# Editing a minibinder against an antibiotic biosynthesis monooxygenase

The target is an antibiotic biosynthesis monooxygenase, possibly just one domain of it, from a Candidatus Sericytochromatia bacterium.

Target sequence: MLTIINQLSVKPAYLDQVEAGFLEHLDLLKSCEGFCGFRFLKPIDESSACIVEVSWRDEAAFEAWKQSEHFKLSHANLGQFREAFTGPPKFGRFSVSADIPLKN

Starting binder, 63 residues: MSLEEALFYIYGKLLDYGGDEELSRLFYEFFKAKSDEERRRLAKKILKRIREIEREERRRRSQ

Computed backbone of the complex, before any changes:
Amino acid sequence: MLTIINQLSVKPAYLDQVEAGFLEHLDLLKSCEGFCGFRFLKPIDESSACIVEVSWRDEAAFEAWKQSEHFKLSHANLGQFREAFTGPPKFGRFSVSADIPLKN
Amino acid sequence: MSLEEALFYIYGKLLDYGGDEELSRLFYEFFKAKSDEERRRLAKKILKRIREIEREERRRRSQ
């Protein structure tokens, strides 16, 4: 399983708006072959980054997503969020070596 | 290539090479730019940086 972490520098007043943007077209994202999960993490402390976590079965699924309709729609109007960000996104790609879910 | 097409291409590469500080800085400037002239200028710099990164990766794989 491949996990993409995106650390975002988001002004606190814009967190809900930015979250709504990431959740737009969620049904289309969930239909992507090899999609495993999505998390949007809001900072509890204002000094912390917002984190977006997206997990894929493998690298092939991730590469296919970059060519998908969801990818295009998700990035088509990023300009509406121009005022929400205070710095560049920081991306990381991770291989999941342990995944121990809690019951409920 | 249109600016919209360039944006999709650039963002896909940013996901691949997001550890590169210069690429991230250039993308942020592109995102914040207020004119199409500035965006075109920054897109050219971003595309150049992507090509440099890909040459470096190809060289490493050849060793």

The target site includes a helical stretch from Phe62 to Phe81, a loop from Arg82 to Pro89, and the strand residues Phe91 and Arg93. The binder's first helix lies against the helical stretch and Phe91, while its second follows the loop.

All structures and binding changes here are computed, not measured. Each step edits the template, meaning the best binder so far.

## 1. Leu15Glu and Tyr28Ser

Do these edits favour or disfavour predicted binding?

Result: They strongly disfavour it in the model, and the template stays.

Binder Leu15 sits against target Phe62, Trp65, Lys66 and Phe91. Binder Tyr28 rests on the target loop and hydrogen-bonds to the backbone of Phe85 and Gly87. The variant cannot be placed on the target with confidence, so its contacts are unknown. A charge among aromatic rings and a lost ring at the loop could each be costly.

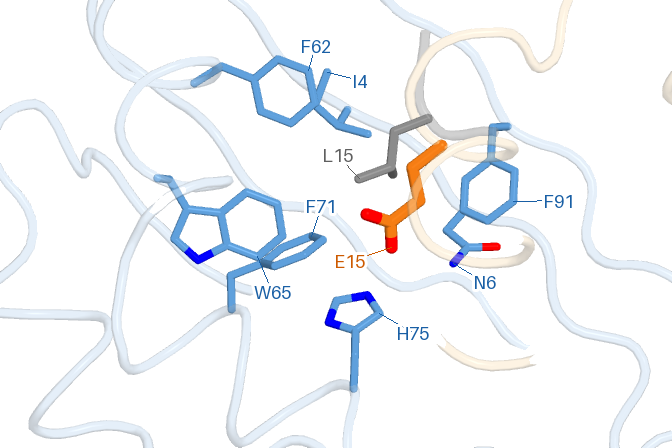
Leu15Glu near target Phe62, Trp65 and Phe91, with the old side chain gray, the new one orange and target residues blue. Only one of the repeated predictions is pictured each time, with dashes for its possible hydrogen bonds; the discussion ignores those that don't recur across predictions.

## 2. Phe8Tyr and Leu15Met

What is the predicted effect of this pair?

Result: Positive. Both edits enter the template.

Binder Phe8 touches target Lys72, His75 and Ala76. Tyrosine gives up Ala76, but its hydroxyl allows a hydrogen bond to the Lys72 backbone. At binder position 15, methionine keeps target Phe62, Trp65 and Phe91 and trades Lys66 for Phe71. Its flexible, sulfur-bearing chain may fit well among these rings, though either edit could account for the gain.

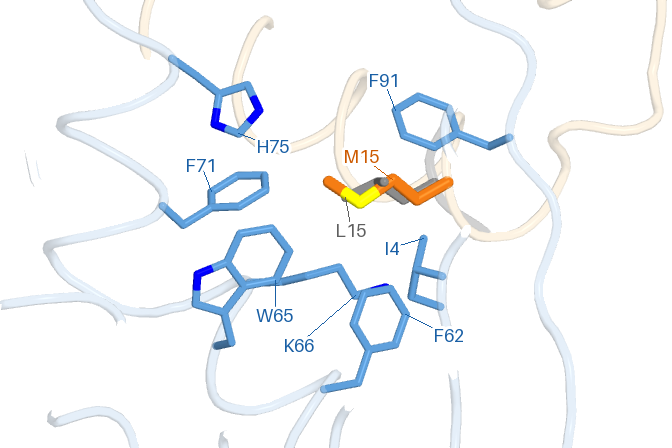
Leu15Met among target Phe62, Trp65, Phe71 and Phe91.

## 3. Tyr11Leu and Tyr28Trp

Do these edits tighten or loosen the modelled complex?

Result: They tighten it in the model, and both are carried forward.

Binder Tyr11 contacts target Phe71, His75 and Phe91, whereas leucine keeps only His75. Binder Trp28 loses tyrosine's hydrogen bonds but spreads across the target loop from Phe85 to Pro88. The backbone of binder Gly12 also gains a hydrogen bond to target Lys66. The broader ring may cover the loop better, or the smaller leucine may let the first helix settle.

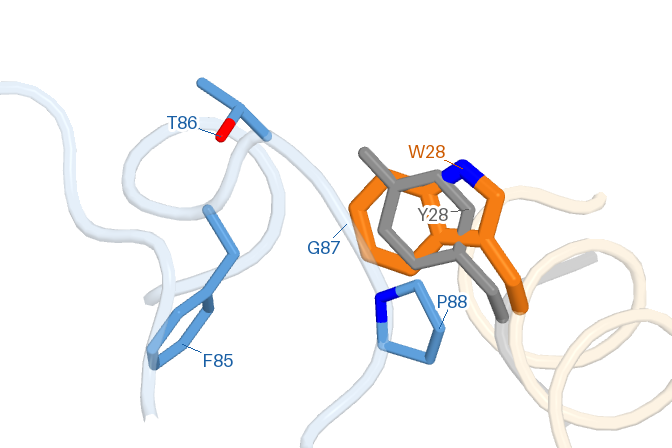
Tyr28Trp beside target Phe85, Thr86, Gly87 and Pro88.

## 4. Phe27Leu

With this edit, is the binder predicted to hold on any differently?

Result: Yes, its predicted hold is far weaker. The template keeps Phe27.

Binder Phe27, in the second helix, lies against target Pro89, while leucine makes no lasting contact. Aromatic faces pair well with proline rings, and a shorter, branched side chain probably cannot stand in. Since this edit comes alone, the loss belongs to this position.

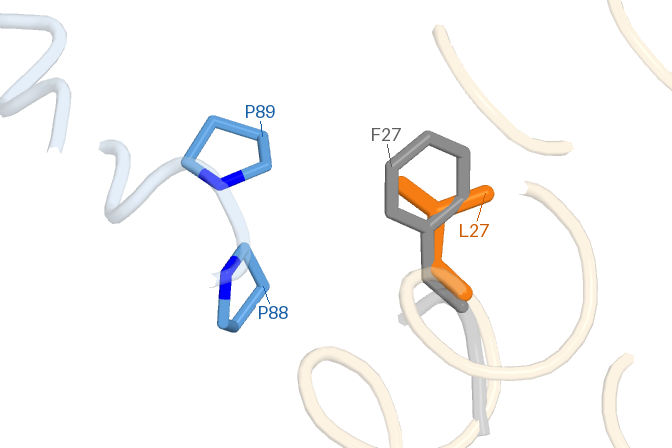
Phe27Leu next to target Pro88 and Pro89.

## 5. Gly12Ser and Arg25Gln

Does the model favour or disfavour binding with these edits?

Result: Neither. Predicted binding is about the same, and the template stands.

Binder residue 12 bonds to target Lys66 through its backbone, which serine does just as glycine does. Binder residue 25, in the second helix, has no steady contact with the target as arginine or glutamine.

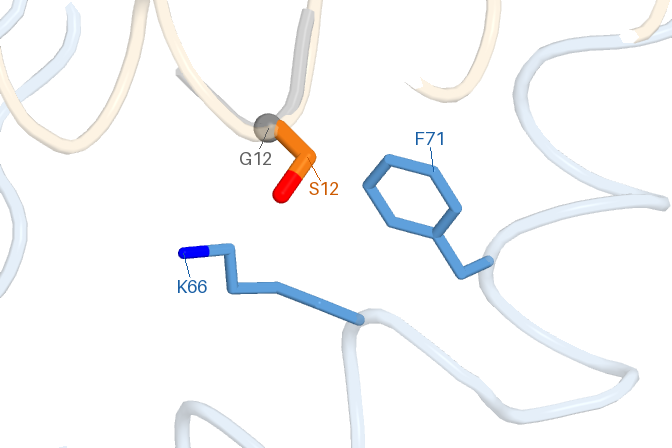
Gly12Ser near target Lys66 and Phe71.

## 6. Tyr8Trp and Met15Leu

What is the effect of this pair on predicted binding?

Result: Negative. Neither edit is kept.

In the template, binder Tyr8 touches target Phe71, Lys72 and His75. Tryptophan keeps only Lys72, without the hydrogen bond. Binder Leu15 swaps methionine's contact with target Phe62 for Lys66, and the bond from binder Gly12 to Lys66 disappears. The bulkier ring, the branched leucine or both may unseat the first helix.

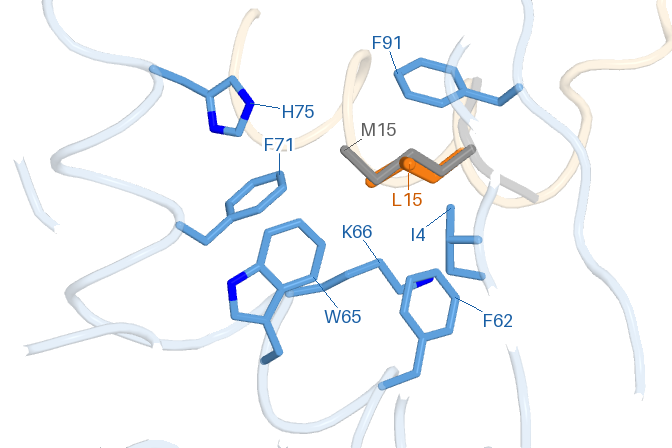
Met15Leu among target Phe62, Trp65, Lys66, Phe71 and Phe91.

## 7. Met15Glu and Gly18Ala

In the model, do these edits tighten or loosen the complex?

Result: The modelled complex loosens sharply, so the template is unchanged.

Binder Glu15 loses methionine's contacts with target Phe62, Trp65 and Phe71, keeping only Phe91. In the binder's loop, Ala18 rests on target Phe91, which glycine only grazes. Binder Gly12 loses its bond to target Lys66, and binder Ser24 leaves target Pro88. Glutamate is the likelier cause, since aromatic rings compensate poorly for the water a carboxylate gives up. That also fits step 1, though neither step tests it alone.

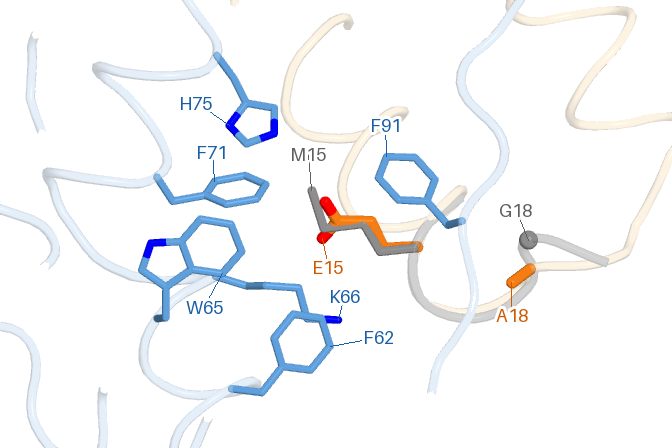
Met15Glu and Gly18Ala with target Phe62, Trp65, Phe71 and Phe91.

## 8. Tyr8Asp

If we swap in Tyr8Asp, does the predicted hold change?

Result: Not really; it is predicted to be much as before. Tyr8 stays.

Binder Asp8 touches only target Phe71, giving up Lys72, His75 and the hydrogen bond. The contacts do not explain why this costs so little. The negative charge may be offset by target Lys72 nearby, but no salt bridge appears. Tyrosine's hydrogen bond looks dispensable.

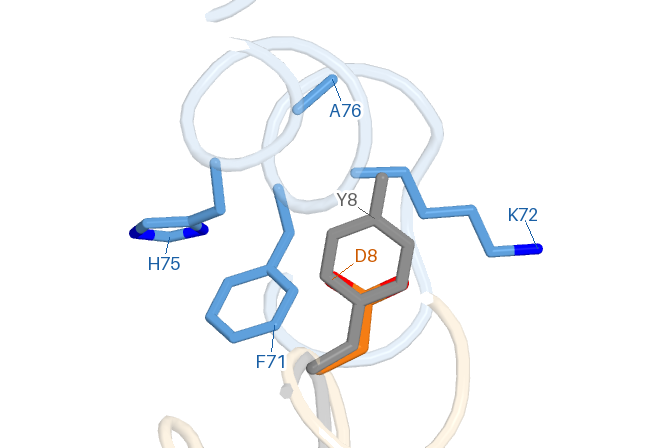
Tyr8Asp beside target Phe71, Lys72 and His75.

## 9. Gly19Tyr and Trp28Ser

Are these edits predicted to favour or disfavour binding?

Result: They disfavour it in the model, and both are dropped.

Binder loop residue 19 only brushes target Phe91, whether glycine or tyrosine. Binder Ser28 keeps target Pro88 but loses tryptophan's coverage of Phe85, Thr86 and Gly87. Binder Phe31 picks up target Phe81, evidently without making up the difference. The uncovered loop is the likely problem, although replacing a loop glycine may also strain the binder.

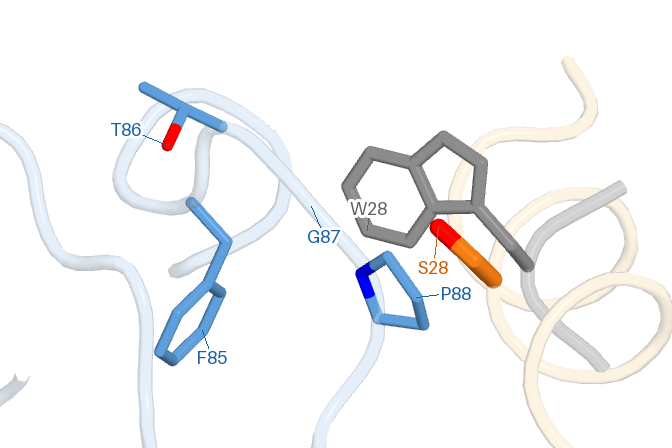
Trp28Ser against target Phe85, Thr86, Gly87 and Pro88.

## 10. Glu4Gln

What does this edit do to predicted binding?

Result: Positive. Gln4 joins the template.

Binder Glu4, near the start of the first helix, has no stable contact with the target. Glutamine is similar in size but uncharged, and just skims target His75 and Ala76. So light a touch hardly explains the gain. Perhaps a neutral side chain is easier to bring up to this edge of the site.

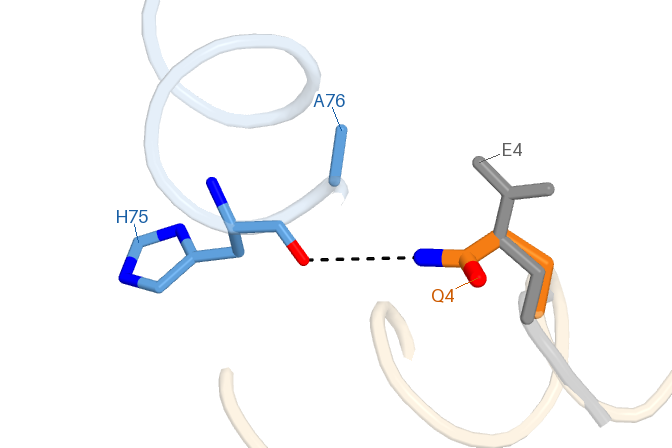
Glu4Gln near target His75 and Ala76.

## 11. Tyr8Ile and Leu14Gln

Does this pair tighten or loosen the computed complex?

Result: It loosens the computed complex, and the template stays.

Binder Ile8 keeps target Phe71 and Lys72 but loses His75 and the hydrogen bond. Binder Gln14 still meets target Phe91, now with a polar amide in place of leucine's hydrocarbon. The links from binder Gly12 to target Lys66 and binder Ser24 to target Pro88 both go. Because Asp8 sheds more and is tolerated, suspicion falls on Gln14, though isoleucine's branching could also disturb the helix.

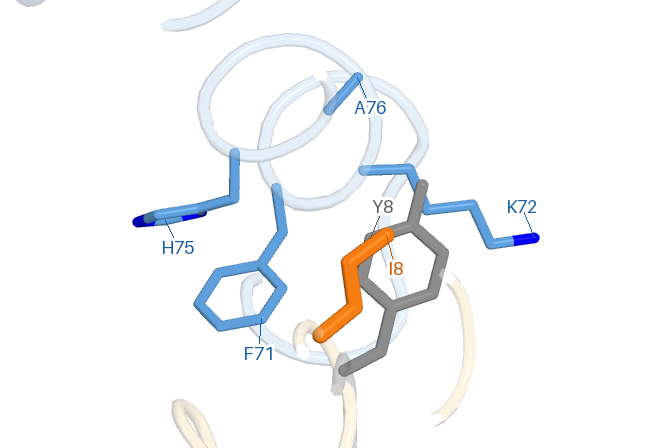
Tyr8Ile beside target Phe71, Lys72 and His75.

## 12. Gly12Ser and Arg55Ala

With these edits, does the modelled binder hold on any differently?

Result: Not really; the predicted hold is about the same. Neither is adopted.

Binder Ser12 retains the backbone bond to target Lys66 and also nestles against that residue, with no evident benefit. Binder position 55, in the third helix, stays out of contact as arginine or alanine.

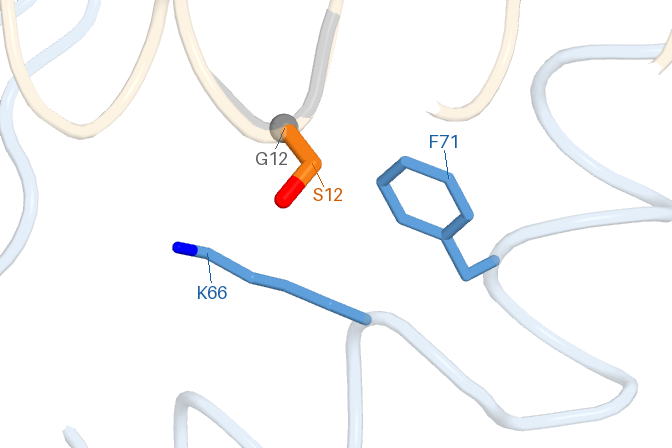
Gly12Ser with target Lys66 and Phe71.

## 13. Leu11Glu

Does this edit favour or disfavour binding in the model?

Result: It disfavours predicted binding. The template keeps Leu11.

Both leucine and glutamate at binder position 11 touch target His75, so the contacts alone do not explain the loss. Chemistry offers a possible reason: the starting tyrosine here reaches target Phe71 and Phe91, and such aromatic surroundings probably suit an uncharged side chain better than a carboxylate.

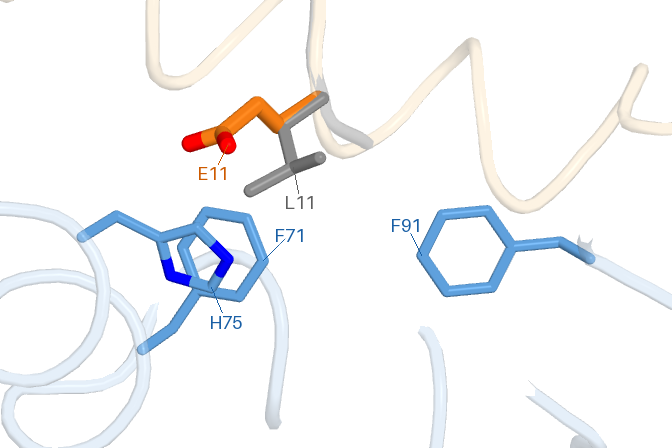
Leu11Glu near target Phe71, His75 and Phe91.

## 14. Arg61Ala

What is the predicted effect of this edit on binding?

Result: Neutral, so the template is unchanged.

Binder Arg61 lies near the end of the third helix, and neither it nor alanine engages the target. Removing a charge this far from the interface appears to matter little.

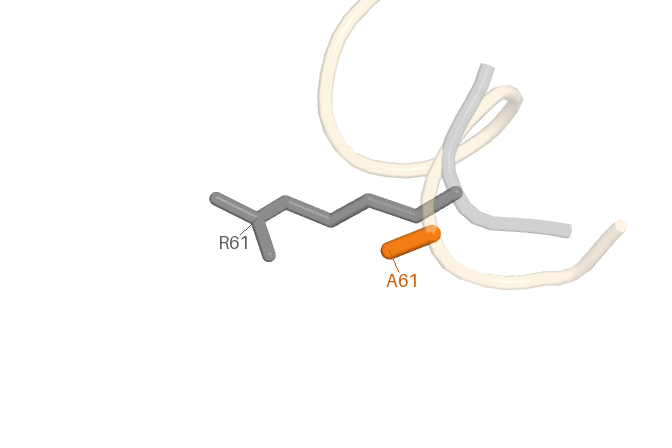
Arg61Ala, with no target residue close enough to be drawn.

## 15. Phe31Ile and Arg39Ile

Is the complex predicted to tighten or loosen with these edits?

Result: It is predicted to loosen. Both edits are left behind.

Binder Phe31 fits against target Leu78, Arg82 and Phe85. Isoleucine keeps Leu78 and the backbone hydrogen bond to Arg82, but loses the packing against Arg82 and Phe85. Binder Ile39 removes a positive charge close to target Arg82, which should ease repulsion. The lost ring may outweigh that relief, though the edits are not tested separately.

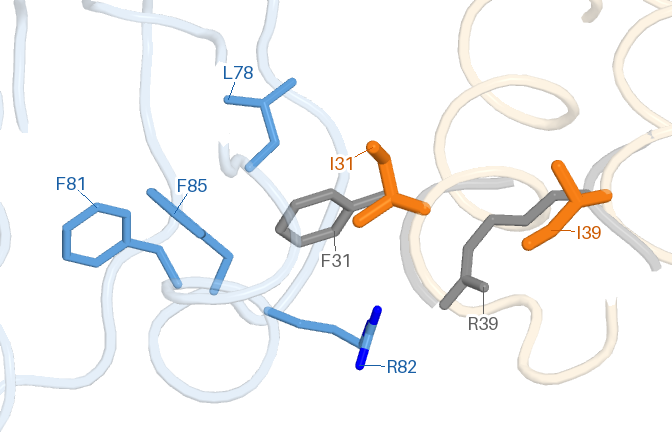
Phe31Ile and Arg39Ile with target Leu78, Phe81, Arg82 and Phe85.

## 16. Gly12Ser and Ile46Ala

Does swapping in this pair alter the binder's predicted hold?

Result: Hardly; the model rates it about the same, and the template stands.

Binder Ser12 preserves the backbone bond to target Lys66, and position 46 in the third helix contacts the target in neither form. Binder Ser24 slips off target Pro88, suggesting that this contact is not essential.

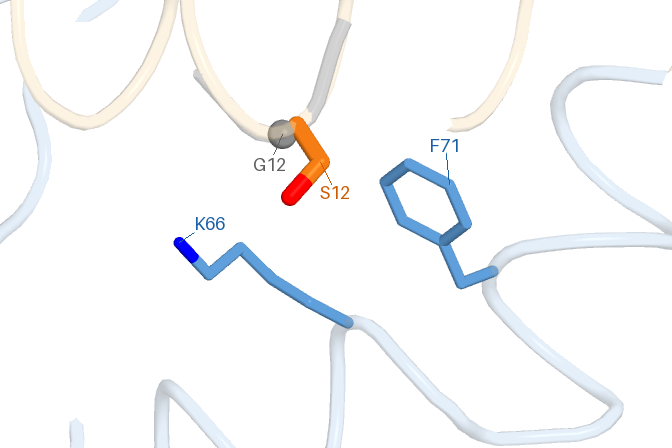
Gly12Ser beside target Lys66 and Phe71.

## 17. Gly12Ser and Ile53Leu

Do these edits favour or disfavour modelled binding?

Result: Neither, as predicted binding is roughly level. The template stays.

The bond from binder residue 12 to target Lys66 persists, and binder residue 53 remains off the interface in the third helix. Binder Asp16 gains a salt bridge and a backbone hydrogen bond with target Arg93. These bring no clear gain, perhaps because water competes for such polar groups.

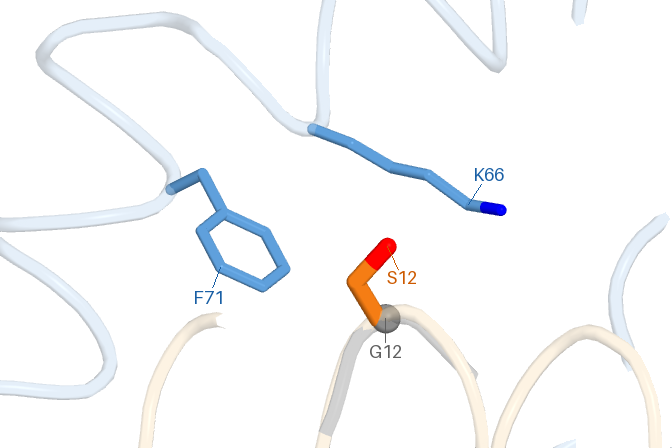
Gly12Ser next to target Lys66 and Phe71.

## What this target wants

The best design is the template from step 10, carrying Glu4Gln, Phe8Tyr, Tyr11Leu, Leu15Met and Tyr28Trp. Its modelled interface is confident, and its predicted binding is far better than the starting binder's.

Final sequence: MSLQEALYYILGKLMDYGGDEELSRLFWEFFKAKSDEERRRLAKKILKRIREIEREERRRRSQ

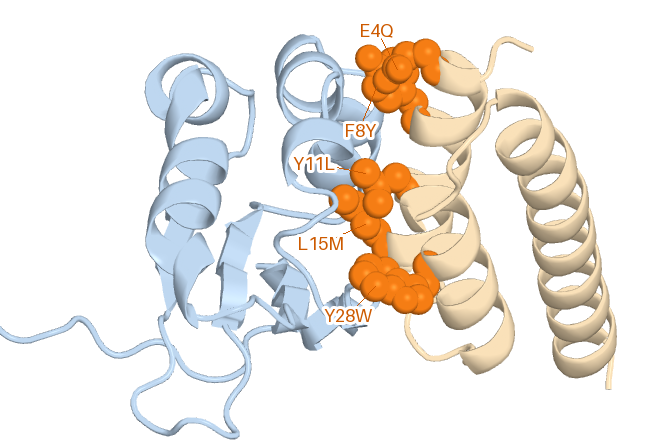
The final complex, with the target pale blue, the binder pale orange and the side chains that differ from the start as orange spheres.

On the binder's first helix, the predictions favour nonpolar side chains facing the target's rings: Met15 among Phe62, Trp65, Phe71 and Phe91, Leu11 on His75, and probably Leu14 on Phe91. They prefer glutamine to glutamate at binder position 4. Position 8 accepts tyrosine or aspartate, and position 12, which bonds through its backbone, accepts glycine or serine.

On the second helix, they favour aromatic side chains along the target loop: binder Phe27 on Pro89, Trp28 across Phe85 to Pro88, and Phe31 against Leu78, Arg82 and Phe85. The case for Phe27 is clearest, since the others change only in paired edits.

The predictions argue against glutamate at binder positions 11 and 15, and against shrinking the rings at 27, 28 and 31. Edits at positions away from the target, such as 25, 46, 53, 55 and 61, offer no predicted gain.